Scientist: The target is a cupin domain-containing protein from Nannocystis.

Target sequence: MKIGHGPPSQRQDLFGGHGEVLVWDLLAGQSAPPFTSVLSCVLAAGGHVGRHVQQRDSEIVIGLTGCGEAIVDGRVLPFGPGSVVFLPFRSSLELRNERTDAPLRYLIVKATPAGESSATG

Starting minibinder: DFSEEELRSFDLLFEIIQEYLRENGFFPDARFTRAEFRALFSLRFGNPSVAFVFDPNNGLRPVVLFQ

Here is the predicted structure of the unmutated complex.
Amino acid sequence: MKIGHGPPSQRQDLFGGHGEVLVWDLLAGQSAPPFTSVLSCVLAAGGHVGRHVQQRDSEIVIGLTGCGEAIVDGRVLPFGPGSVVFLPFRSSLELRNERTDAPLRYLIVKATPAGESSATG
Amino acid sequence: DFSEEELRSFDLLFEIIQEYLRENGFFPDARFTRAEFRALFSLRFGNPSVAFVFDPNNGLRPVVLFQ
């Protein structure tokens, strides 16, 4: 199975946003602690991933193509190729595709919060 | 500090992501290094001081994004 080339999962109006989000799971069931997900994502032209809070994992969002905005804890950041957005556990994310004529492509890597394993003291 | 299992996991994810980027033509002239990748996830673990521990090669890193 080619990574990122099989059938995606489809999401619509994710987290109260609008538009289609296509998701490929690049980890594909492999065990890689502390990582829980490696996702390739496509947010449709004009699309919007609504505001949501990281309730289980930290994540990193990496821009691949397109042009948009990431709103992290209410701060608006430009988001495009090479952008790296770190979302600590409990931070919020909202993602907007600025283009009406092109998708926004990005990666998501999720992992368990490190503080729990190192904070056993 | 990462266990041997965690280090192997970083290598696996790095290979997955690097191959995905290469195969799909994203950033053809640029690559994340393994060190940069690990530093990103040091920040993820809730210990920002680890990510700032005196490596000028990491100065363009997500530590700027965290702040």
């Amino acid at each position: 199975m080619k990574i990122g080339h099989g059938p995606p999962s489809q999401r619509q109006d994710l987290f109260g946003g609008h538009g289609e989000v296509l998701v490929w799971d690049l980890l594909a069931g492999q065990s890689a602690p502390p990582f829980t997900s490696v996702l390739s994502c496509v947010l449709a032209a004009g699309g919007h991933v609504g505001r949501h809070v990281q309730q289980r994992d930290s994540e990193i969002v990496i821009g691949l193509t397109g042009c948009g905005e990431a709103i992290v804890d209410g701060r608006v950041l430009p988001f495009g190729p090479g952008s790296v957005v770190f979302l600590p556990f409990r931070s919020s994310l909202e993602l907007r595709n600025e283009r009406t004529d092109a998708p926004l492509r990005y990666l998501i890597v999720k992992a368990t919060p490190a503080g729990e394993s190192s904070a056993t003291g | 500090d990462f266990s041997e299992e965690e280090l192997r996991s970083f290598d696996l994810l790095f290979e997955i992501i690097q191959e995905y980027l290469r195969e799909n033509g994203f950033f053809p002239d640029a690559r994340f290094t393994r060190a940069e990748f690990r530093a990103l996830f040091s920040l993820r673990f809730g210990n920002p001081s680890v990510a700032f521990v005196f490596d000028p090669n990491n100065g363009l890193r997500p530590v700027v994004l965290f702040q």

All structures and outcomes here are computed, and none has been confirmed by experiment.

What does V50→F + F54→L + P62→L do to the binder?

Colleague: Computed binding stays level, so the start remains the running best. Strand residue L54 gains contact with the target's I62 and a backbone hydrogen bond to its G82, while the binder's positions 50 and 62 stay unengaged.

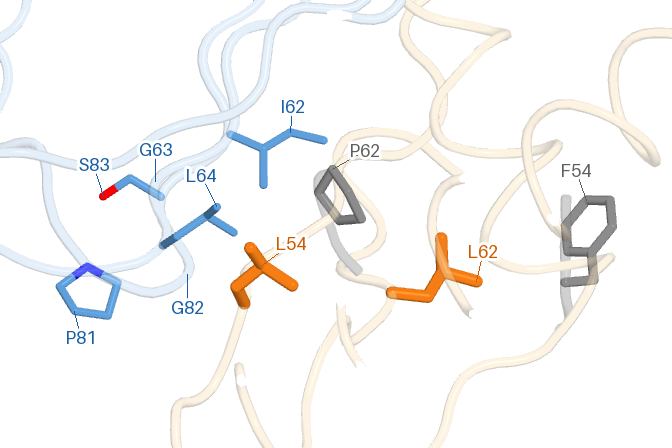
F54→L and P62→L near target I62 and G82, with old side chains gray, new ones orange and target residues blue. Throughout, dashed lines are the polar contacts of just the one model drawn; the text counts only contacts that most of the models share.

Scientist: And S9→V + E23→Y + P62→V?

Colleague: The predicted effect is strongly negative, and the binder cannot be placed reliably. In helix 1, S9 had hydrogen-bonded to the target's P33 backbone. Valine lacks a hydroxyl, which may matter, but no mutation is isolated.

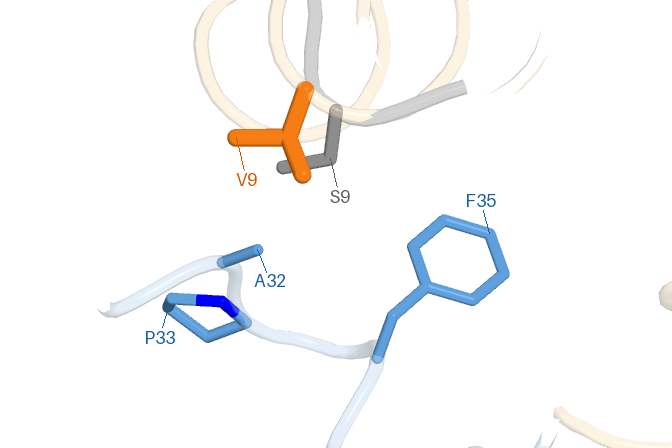
S9→V beside target A32, P33 and F35.

Scientist: What about F66→W alone?

Colleague: It ties by the score and is dropped. Neither ring at this loop position holds onto the target.

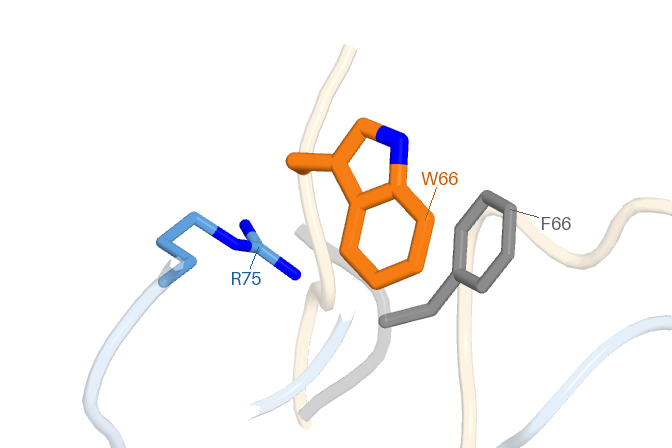
F66→W near target R75.

Scientist: L21→K?

Colleague: Computed binding goes down. The helix 1 leucine grazed the target's L64 and L107, and lysine brushes only L64. Charge probably suits that greasy patch poorly, and the binder's R44 and F45 also lose contacts.

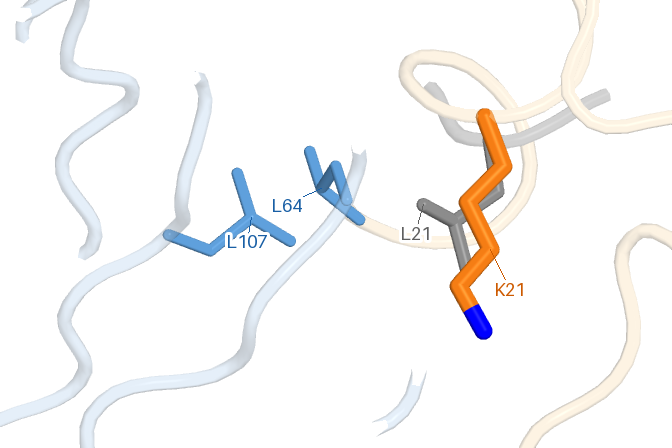
L21→K beside target L64 and L107.

Scientist: How does E5→D + L12→W + L40→F + L43→I fare?

Colleague: It is inferior by the score. W12 reaches the target's M1, L27 and A32, and F40 keeps leucine's partners. But the binder repositions, and its I16, I17 and Y20 lose contacts, perhaps outweighing the gains.

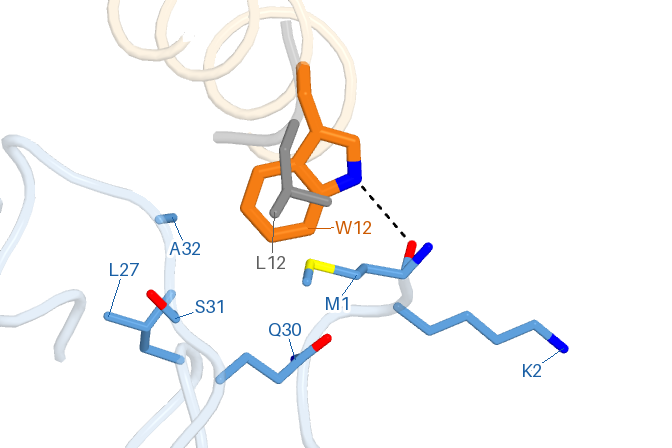
L12→W near target M1, L27 and A32.

Scientist: L12→H + F27→A + P48→K + V53→Q?

Colleague: The predicted effect is positive, making this the running best. H12 hydrogen-bonds to the target's Q30, and Q53 to its S83 and P81 backbone. Binder V50 now pairs backbones with target F86. These bonds may outweigh the loop contacts lost with F27, though the four mutations share the credit.

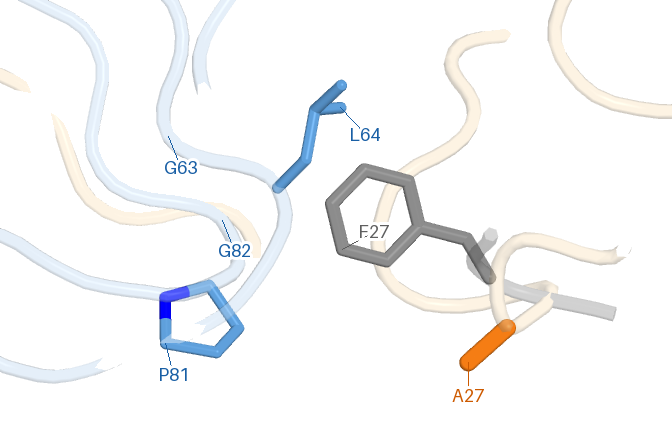
F27→A near target L64, P81 and G82.

Scientist: From there, E6→R + H12→Q + L13→M + F26→L?

Colleague: Computed binding hardly moves, so none is kept. Q12 loses the bond to target Q30, and L26 trades the target's L64 and T65 for R105. R6 and M13 keep their predecessors' partners. The contacts don't explain why the losses cost so little.

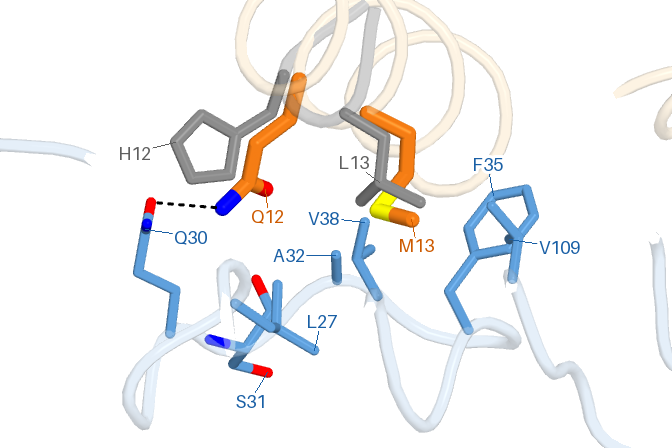
L13→M and H12→Q near target Q30, F35 and V38.

Scientist: Now L13→V alone?

Colleague: It is superior by the score and becomes the running best. Both side chains touch the target's F35 and V38, so the contacts reveal no cause. Possibly the compact valine seats helix 1 more snugly.

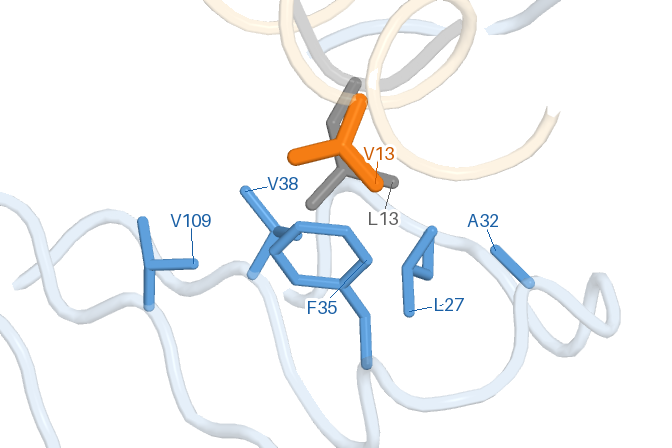
L13→V beside target F35 and V38.

Scientist: What follows from E6→D + A30→V + S49→A?

Colleague: Computed binding goes up, and all three carry forward. Loop residue V30 reaches the target's L64 and P81, nonpolar surface that F27 once covered, which plausibly helps. D6 stays against target P34, while A49 gives up serine's hydrogen bond to target D73.

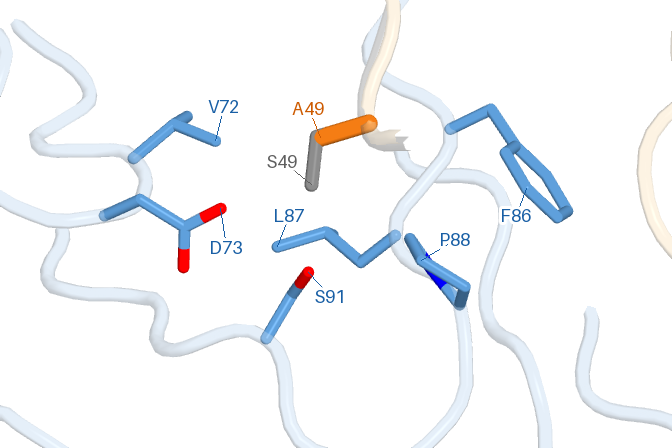
S49→A near target V72, D73 and F86.

Scientist: F26→D + L43→S + V50→F?

Colleague: The predicted effect is heavily negative. D26 exchanges nonpolar loop contacts for a salt bridge with the target's R105. In helix 2, S43 loses target F86, though F50 keeps its backbone bond there. The culprit is unclear from this round.

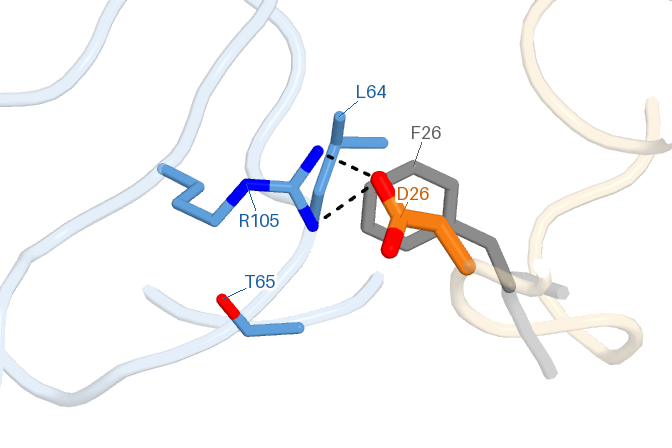
F26→D near target L64, T65 and R105.

Scientist: And D6→K + V13→R + L43→A?

Colleague: Computed binding falls sharply. K6 leaves the target's P34, A43 leaves its F86, and R13 swaps its V38 for L27. A long, charged side chain in that nonpolar patch may displace helix 1, since the binder's S9 and H12 also lose contacts.

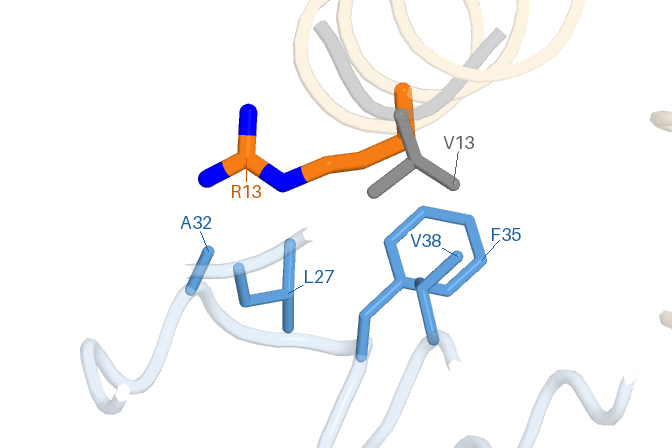
V13→R among target L27, F35 and V38.

Scientist: What about F26→D + L43→S + F54→L?

Colleague: This is superior by the score and takes over as the running best. D26 bridges to the target's R105 and touches T65, S43 stays against target F86, and L54 keeps the backbone bond to target G82. The earlier combination had V50→F in place of F54→L, so bulk at 50 may hurt once that strand pairs, or L54 may help, or both.

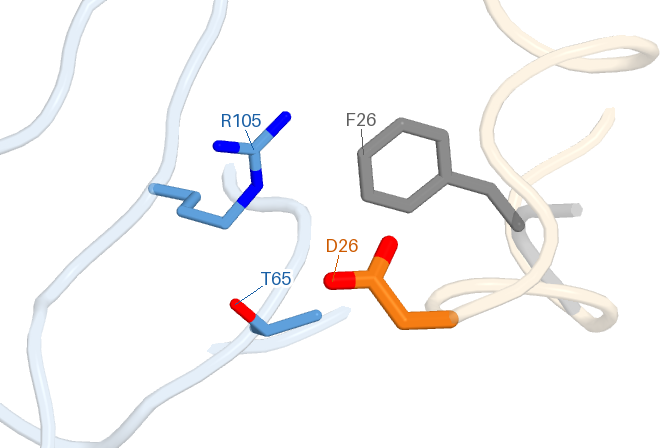
F26→D beside target T65 and R105.

Scientist: Then D6→F + N24→D + A27→F + S43→L?

Colleague: The predicted effect is negative. F6 adds contact with the target's F35, F27 spreads over its L64, T65 and R105, and L43 still meets its F86. D24 takes over the R105 salt bridge as binder D26 and V30 lose contacts, suggesting that the loop residues compete for one patch.

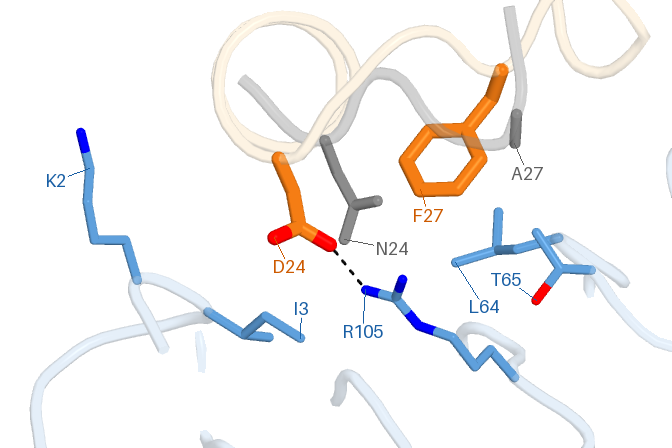
A27→F and N24→D near target L64, T65 and R105.

Scientist: I16→A + A27→E + F32→G + S43→T?

Colleague: Computed binding drops steeply. The four positions lose their respective target partners, L26, L64, I62 and F86, and the binder settles differently, with A16 against target M1 and I3. Stripping so much nonpolar contact is a likely cause.

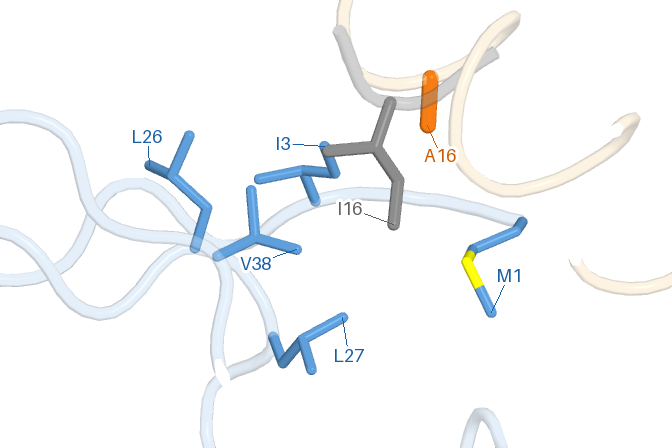
I16→A near target M1, I3 and L26.

Scientist: N24→M + L40→W + R44→I + V64→E?

Colleague: It is far inferior by the score, although W40 covers more of the target's sheet and E64 forms a salt bridge with its R75. M24 still only skims target R105. Isoleucine cannot replace R44's hydrogen bonds to the target's T112 and P113 backbone, and W40 may crowd binder F32 and F52, which lose contacts.

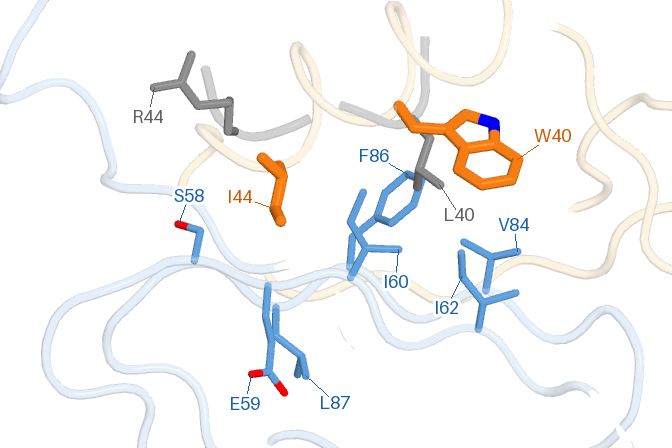
R44→I and L40→W near target I60, V84 and F86.

Scientist: And A27→G by itself?

Colleague: Computed binding goes down. Removing the methyl loses contact with the target's L64, and binder D26 slips off target T65. Glycine may also loosen the loop.

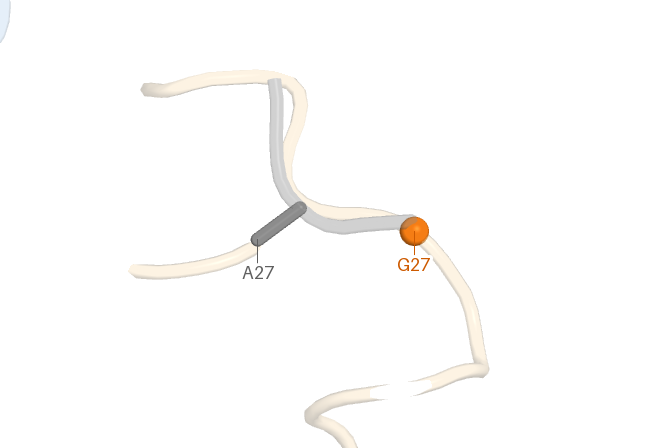
A27→G, with no target residue close enough to be drawn.

Scientist: Which design is best overall?

Colleague: The one produced by F26→D + L43→S + F54→L. Its modelled interface is confident, and its predicted binding is far above the start's.

Final minibinder: DFSEEDLRSFDHVFEIIQEYLRENGDAPDVRFTRAEFRALFSSRFGNKAVAFQLDPNNGLRPVVLFQ

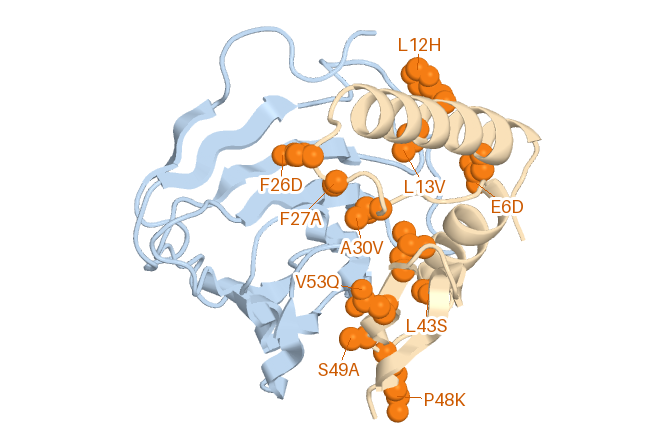
The final complex, with the target pale blue, the binder pale orange and side chains that differ from the start as orange spheres.

Scientist: So what does this target want?

Colleague: The predictions favor nonpolar contact edged with hydrogen bonds. In binder helix 1, F10, a compact V13 and I16 cover the target's F35, V38 and L26, while S9, H12 and Y20 bond to its P33, Q30 and S40. In helix 2, hydrophobic L40 and F41 meet the target's I60, V84 and F35, and R44 bonds to its T112 and P113 backbone.

Binder positions 50, 52 and 54 pair as a strand with target F86, V84 and G82. The binder's loop does well with acidic D26 facing target R105, small nonpolar A27 and V30 on target L64, and aromatic F32 on target I62.

Single mutations argue against lysine at binder position 21 and glycine at 27. Combined ones suggest, less firmly, avoiding charge at 13, bulk at 40 or 50, and the loss of S9, I16, F32 or R44. Extra contacts alone do not reliably raise computed binding.